Q: Which surface of the target does the binder cover? The target is an HD domain-containing protein from Eubacteriales, possibly a single domain of it.

Target sequence: MKNTNKLFLNQDYQNYLERIKKHEETREFCHHDLAHFLDVARIATIKSLEAQMSIPRDLIYTTALLHDIGRFVQYEDKTPHEVASHRLAISLLEPLDFTSDEKELILDAILNHRNPDTKGFSYIFYESDKLSRECLCCPVEQKCDWSLQKKNLLIGY

Starting minibinder sequence: GRERERERERRRERKARRFRSYINFLKEYAKDYPDELDEQLIEFIVWFMELGYRPGRGVFSLEEVERAFYEAFADDPRMQRLIEAARARVRR

In silico complex, binder last:
């Protein structure tokens, strides 16, 4: 987890996390915090292993830590967070020790993490983000207006 | 030498894949963004044109990038307007 921890300790990354937290202080529903990111990472790792992909866990966790980091941009100027996260990730990946092909894999998964028509690792990551919803443990589940198909009301990961 | 030629070819292939990935993202997902996000979508297209059109040898010119966008969205008048707006902003 060398690259994942280097990213986590990056001061810009920490600043972006804090800005998301401030925008979400009064949010009653799902928060976009490190706990969420780590849930996505764990599910994506399980699914990658089940699909017999040779993708390093460090890469998967780095993708997860980055995928929603642009949420503060969306709160501030309406840019979709997948687009904002992708742009921030280009800068945040630069000091990390990934190959160019690995960086493109990470960036594609971030840009497409809400796109159901994506393929390969990006699709596994898309699914993992959807499966990370903690609806079984959500204290406001009864107030949530998501459809039954969107909610995770059975144990799957 | 051979190693430098292979590296240039790999770089060209990476740029081509990245270009297709951005086109696919626009076609498969971003086309459904509501109209109030048109400015943010234009800015993304501008950024992509400026980053991706910077052709090394054997890579895309700005004209090739523009043509690929217009061909990909021939049946999408909204995207054509946004691409035209983005083109007007791209530095040369």
């Amino acid at each position: 987890m060398k690259n994942t921890n280097k990213l986590f300790l990056n001061q810009d990354y920490q600043n972006y996390l804090e800005r998301i937290k401030k925008h979400e202080e009064t949010r009653e529903f799902c928060h976009h915090d490190l706990a969420h990111f780590l849930d996505v990472a764990r599910i994506a790792t399980i699914k990658s292993l089940e699909a017999q992909m040779s993708i390093p866990r460090d890469l998967i966790y780095t993708t997860a830590l980055l995928h929603d980091i642009g949420r503060f941009v969306q709160y501030e100027d309406k840019t979709p967070h997948e687009v904002a996260s992708h742009r921030l990730a280009i800068s945040l990946l630069e000091p990390l020790d990934f190959t160019s092909d690995e960086k493109e894999l990470i960036l594609d998964a971030i840009l497409n993490h809400r796109n159901p028509d994506t393929k390969g690792f990006s699709y596994i990551f898309y699914e993992s983000d959807k499966l990370s919803r903690e609806c079984l443990c959500c204290p406001v589940e009864q107030k949530c207006d998501w459809s039954l198909q969107k909610k995770n009301l059975l144990i799957g990961y | 030498g051979r190693e430098r030629e292979r590296e240039r070819e790999r770089r060209r292939e990476r740029k081509a894949r990245r270009f297709r990935s951005y086109i696919n993202f626009l076609k498969e997902y971003a086309k459904d963004y509501p109209d109030e996000l048109d400015e943010q979508l234009i800015e993304f297209i501008v950024w992509f044109m400026e980053l991706g059109y910077r052709p090394g040898r054997g890579v895309f010119s700005l004209e090739e990038v523009e043509r690929a966008f217009y061909e990909a969205f021939a049946d999408d008048p909204r995207m054509q307007r946004l691409i035209e707006a983005a083109r007007a902003r791209v530095r040369r």

A: The site takes in helices and loops from target Asp77 to Asp117, mixing charged, polar and nonpolar side chains. The starting binder has no reliable placement on it. Structures and outcomes here are computed rather than measured, with each edit's effect inferred from a model of the interface.

Q: What does Phe25Leu do, in the binder's first helix?

A: Predicted binding is weaker, so Phe25 stays. Neither version settles into a dependable pose, which leaves no contacts to explain the difference.

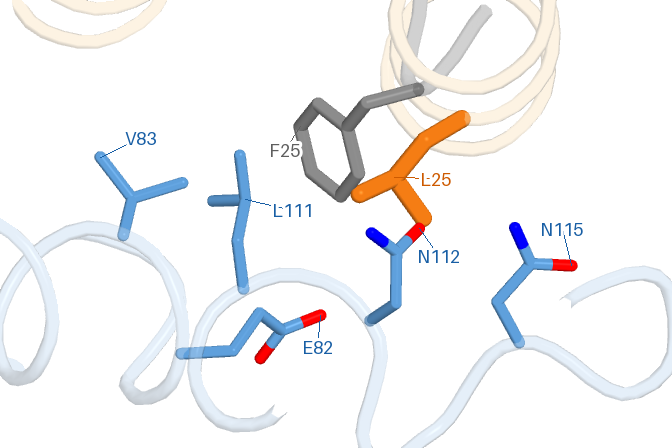
Phe25Leu near target Glu82, Val83 and Leu111, with the old side chain gray, the new one orange and target residues blue. The close-ups each come from a single predicted structure, whose polar contacts are dashed; the description keeps to bonds found in a majority of the models.

Q: And Tyr22Leu, in the same helix?

A: The modelled interaction gets weaker, and Tyr22 is retained. Placement is uncertain with either residue, so the cause is unclear.

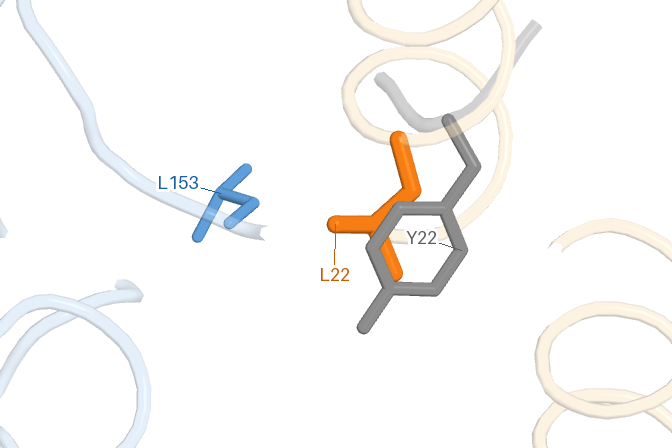
Tyr22Leu with target Leu153, the old binder laid onto the new pose.

Q: What about Glu28Ser, further along that helix?

A: It is predicted to boost binding greatly, and this becomes the working design. The binder now adopts a well-defined pose, with Ser28 resting against target Asn115. Target Asp117 is nearby, so replacing a long, negative side chain with a small, neutral one may relieve repulsion or crowding.

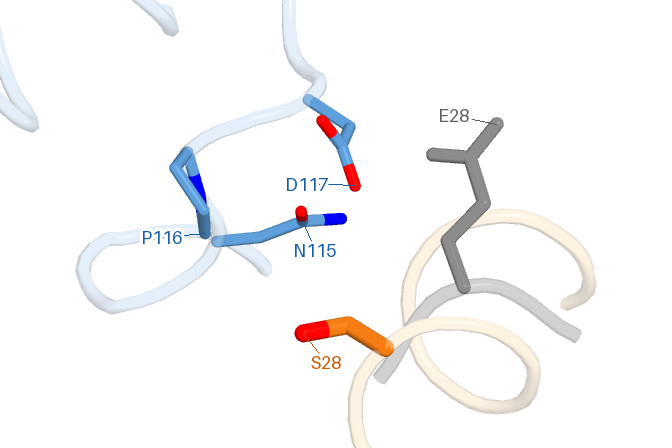
Glu28Ser beside target Asn115, Pro116 and Asp117.

Q: How does Phe25Leu fare with Ser28 in place?

A: Predicted binding is far weaker, so the edit is dropped. Phe25 lies against target Glu82, Val83 and Leu111, while its backbone hydrogen-bonds to Asn112. With leucine, the pose becomes unreliable. Both residues are hydrophobic, but the broad aromatic ring probably spans this patch better.

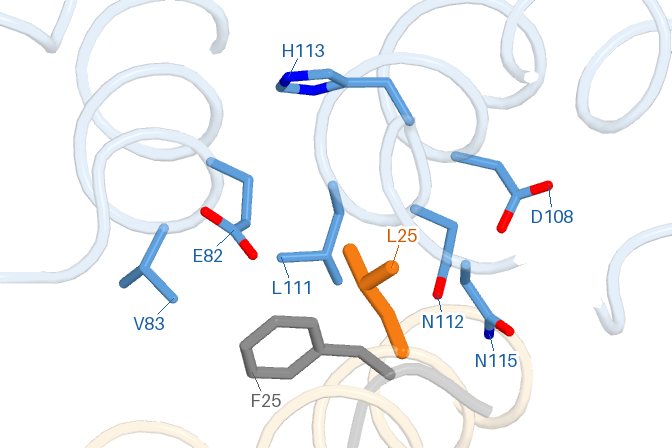
Phe25Leu among target Glu82, Val83, Leu111 and Asn112, the variant laid onto the earlier pose.

Q: What happens with Tyr29Gln, one helical turn on?

A: The modelled interaction gets much weaker, and the working design keeps Tyr29. The tyrosine sits against target Pro80, whereas the glutamine variant has no dependable placement. Aromatic rings stack well on proline, and a flexible amide is likely a poor substitute.

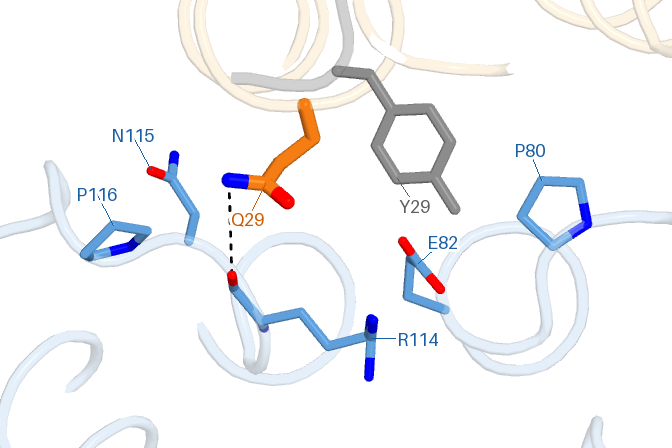
Tyr29Gln near target Pro80, Glu82 and Arg114.

Q: And Ser21Leu, also in the first helix?

A: This is predicted to diminish binding sharply, so Ser21 remains. The serine nestles against target Asp108 and hydrogen-bonds to both Asp108 and Asn112, with its backbone also bonding to Asn112. With leucine, the binder loses its defined pose. Leucine has no hydroxyl and is probably too bulky for this polar spot.

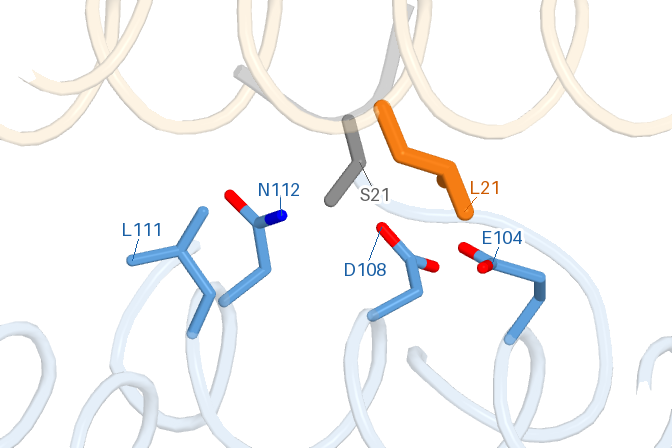
Ser21Leu by target Asp108 and Asn112, the variant laid onto the earlier pose.

Q: In the binder's second helix, what does Gln40Thr do?

A: Predicted binding is essentially unchanged, and Gln40 stays. Glutamine hydrogen-bonds to the backbone of target Asp77, while the shorter threonine makes no lasting contact. Binder Phe44 also loses touch with target Val83. Neither contact seems essential at this stage.

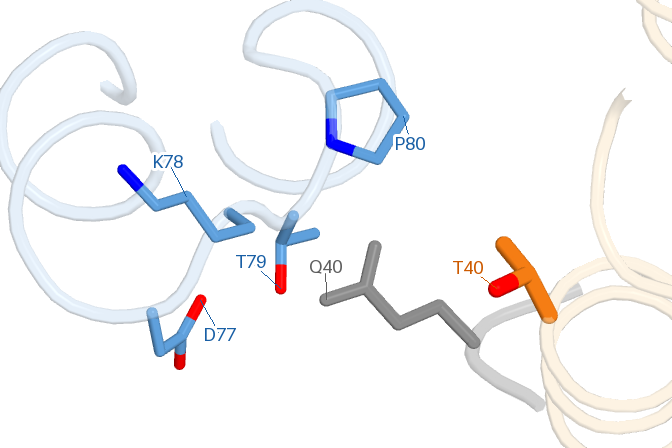
Gln40Thr near target Asp77, Lys78 and Pro80.

Q: What comes of Trp47Tyr, in that same helix?

A: The modelled interaction gets stronger, and Tyr47 joins the working design. Tryptophan lies against target His86, Arg87 and Ile90. Tyrosine lies against Val83, His86 and Arg87, and adds hydrogen bonds to His86 and the Arg87 backbone.

Elsewhere, binder Leu51 takes up the contact with target Ile90, binder Phe48 meets target Leu111, and binder Arg14 forms a salt bridge with target Asp101. The smaller ring and its hydroxyl may let the whole helix seat more closely.

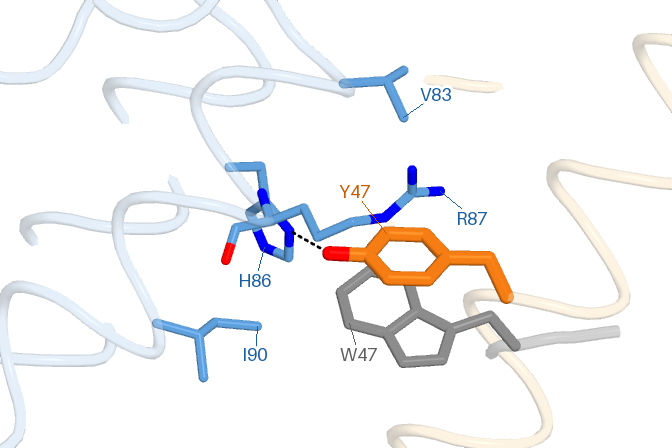
Trp47Tyr against target Val83, His86, Arg87 and Ile90.

Q: How about Pro55Met, in the loop after the second helix?

A: Predicted binding is much weaker, so the proline is kept. Pro55 has no persistent contact with the target, yet the methionine variant cannot be placed reliably. Contacts do not explain this. Proline restricts the backbone, so it may help maintain the binder's own shape.

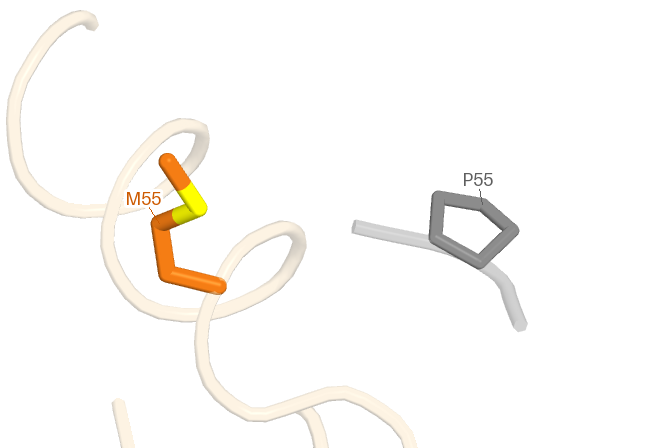
Pro55Met with the variant laid onto the earlier pose and no target residue close enough to draw.

Q: What does Phe44Ile do, in the second helix?

A: The edit is predicted to boost binding and is carried forward. Isoleucine touches target Pro80 and Val83, just as phenylalanine does, and binder Gln40 gains a hydrogen bond to the backbone of target Lys78. Unchanged partners explain little, though a compact, branched side chain may fit this nonpolar patch more snugly.

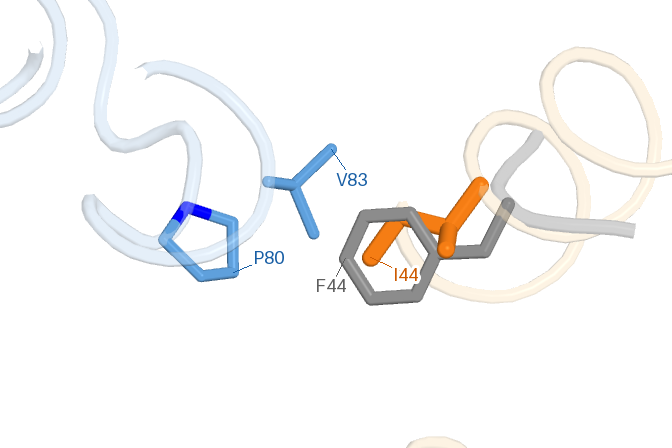
Phe44Ile against target Pro80 and Val83.

Q: And Tyr47Arg, a turn further on?

A: The modelled interaction gets weaker, so Tyr47 holds its place. Arginine still touches target Val83, but gives up the packing and hydrogen bonds with His86 and Arg87. It also brings positive charge close to Arg87, which probably repels it. Binder Tyr22 picks up a contact with target His86, while binder Gln40 loses one with target Pro80.

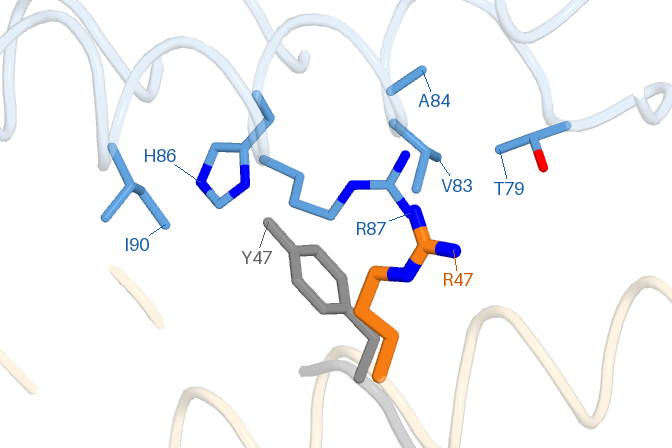
Tyr47Arg near target Val83, His86 and Arg87.

Q: What is the effect of Gln40Arg?

A: Predicted binding is stronger, and the working design takes on Arg40. Glutamine at this point touches target Pro80 and hydrogen-bonds to the Lys78 backbone. Arginine bonds to the Asp77 backbone instead, and binder Tyr33 gains a hydrogen bond to target Arg114.

The Asp77 bond alone is an unlikely explanation, since threonine gives up such a bond at no clear cost. Positive charge near the aspartate or the new Tyr33 contact may contribute.

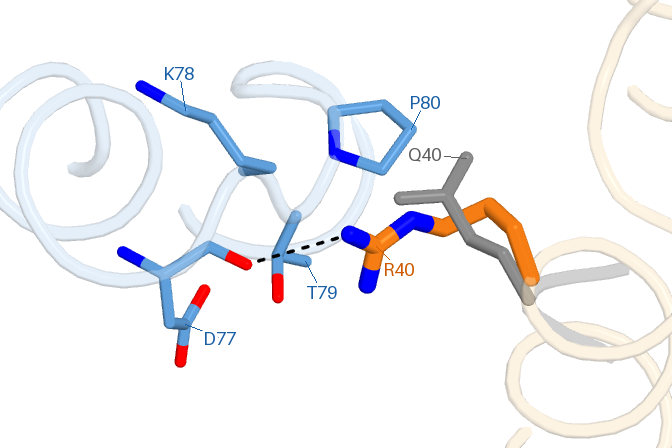
Gln40Arg beside target Asp77, Lys78 and Pro80.

Q: Back in the first helix, what about Ser21Lys?

A: It is predicted to diminish binding greatly and is not kept. Lysine lies against target Asp108 and forms a salt bridge with it, but serine's hydrogen bonds to Asp108 and Asn112 disappear, including the backbone one. Binder Arg14 also loses its salt bridge to target Asp101, and binder Tyr33 its bond to target Arg114. Taken with the leucine result, this suggests that a large side chain here disturbs the helix's seating, even when its charge is complementary.

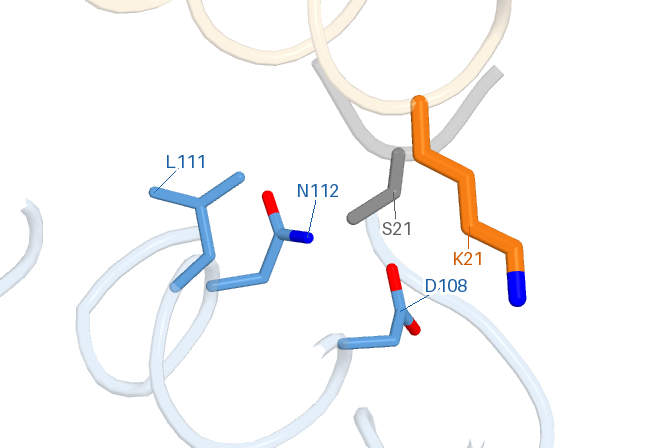
Ser21Lys next to target Asp108, Leu111 and Asn112.

Q: How does Asn24Ser fare, in the same helix?

A: The modelled interaction stays about level, and Asn24 remains. Both residues hydrogen-bond to target Asn115 through their backbone, and serine adds a side-chain bond to it. That may bring little because exposed polar groups can bond to water instead.

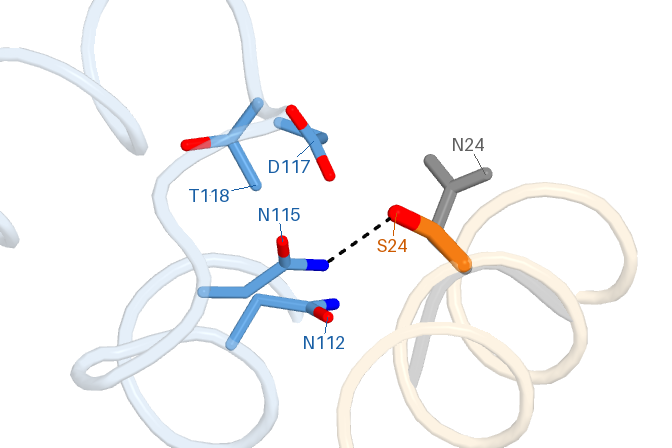
Asn24Ser near target Asn112, Asn115 and Asp117.

Q: And Arg54Glu, in the binder's loop?

A: Predicted binding hardly moves, so Arg54 stays. Neither residue keeps up a contact with the target, which may be why reversing the charge is tolerated. Binder Arg14 gains a contact with target Glu104, without evident benefit.

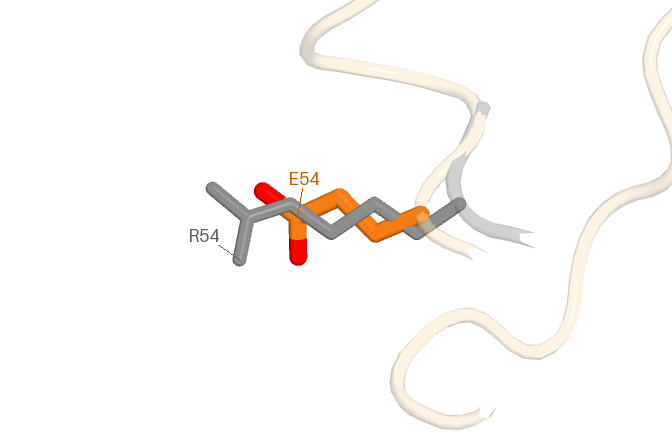
Arg54Glu, with no target residue close enough to draw.

Q: Which design comes out best overall?

A: The one combining Glu28Ser, Trp47Tyr, Phe44Ile and Gln40Arg. Its predicted binding is far stronger than the starting design's, and its interface is modelled with confidence.

Final sequence: GRERERERERRRERKARRFRSYINFLKSYAKDYPDELDERLIEIIVYFMELGYRPGRGVFSLEEVERAFYEAFADDPRMQRLIEAARARVRR

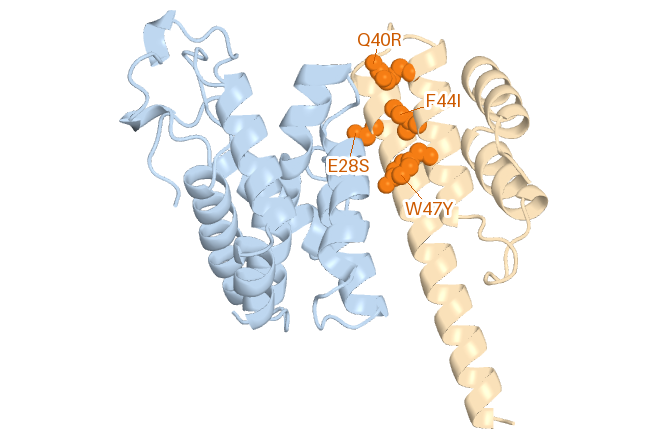
The whole final complex, with the target pale blue, the binder pale orange and side chains that differ from the start as orange spheres.

Q: What does this target want from a binder?

A: The predictions favor small polar residues where the first helix runs close to the target: binder Ser21 at target Asp108 and Asn112, and binder Ser28 at target Asn115. They favor aromatic rings at binder Phe25, over target Glu82, Val83 and Leu111, and at binder Tyr29, on target Pro80.

On the second helix, they prefer compact, hydrophobic Ile44 against target Pro80 and Val83, a hydrogen-bonding ring in Tyr47 at target His86 and Arg87, and long, basic Arg40 near target Asp77.

Other modelled contacts are not tested by edits in this pose. Binder Tyr22 and Phe48 cover target Leu111, and binder Leu51 covers target Ile90. Salt bridges link binder Arg14 and Arg17 to target Asp101, binder Arg18 to target Glu104, and binder Lys31 to target Asp117.

Within the binder, the predictions argue against bulk at position 21, glutamate at 28, arginine at 47, and giving up the rings at 25 and 29. They also favor keeping Pro55, even though it makes no lasting contact with the target.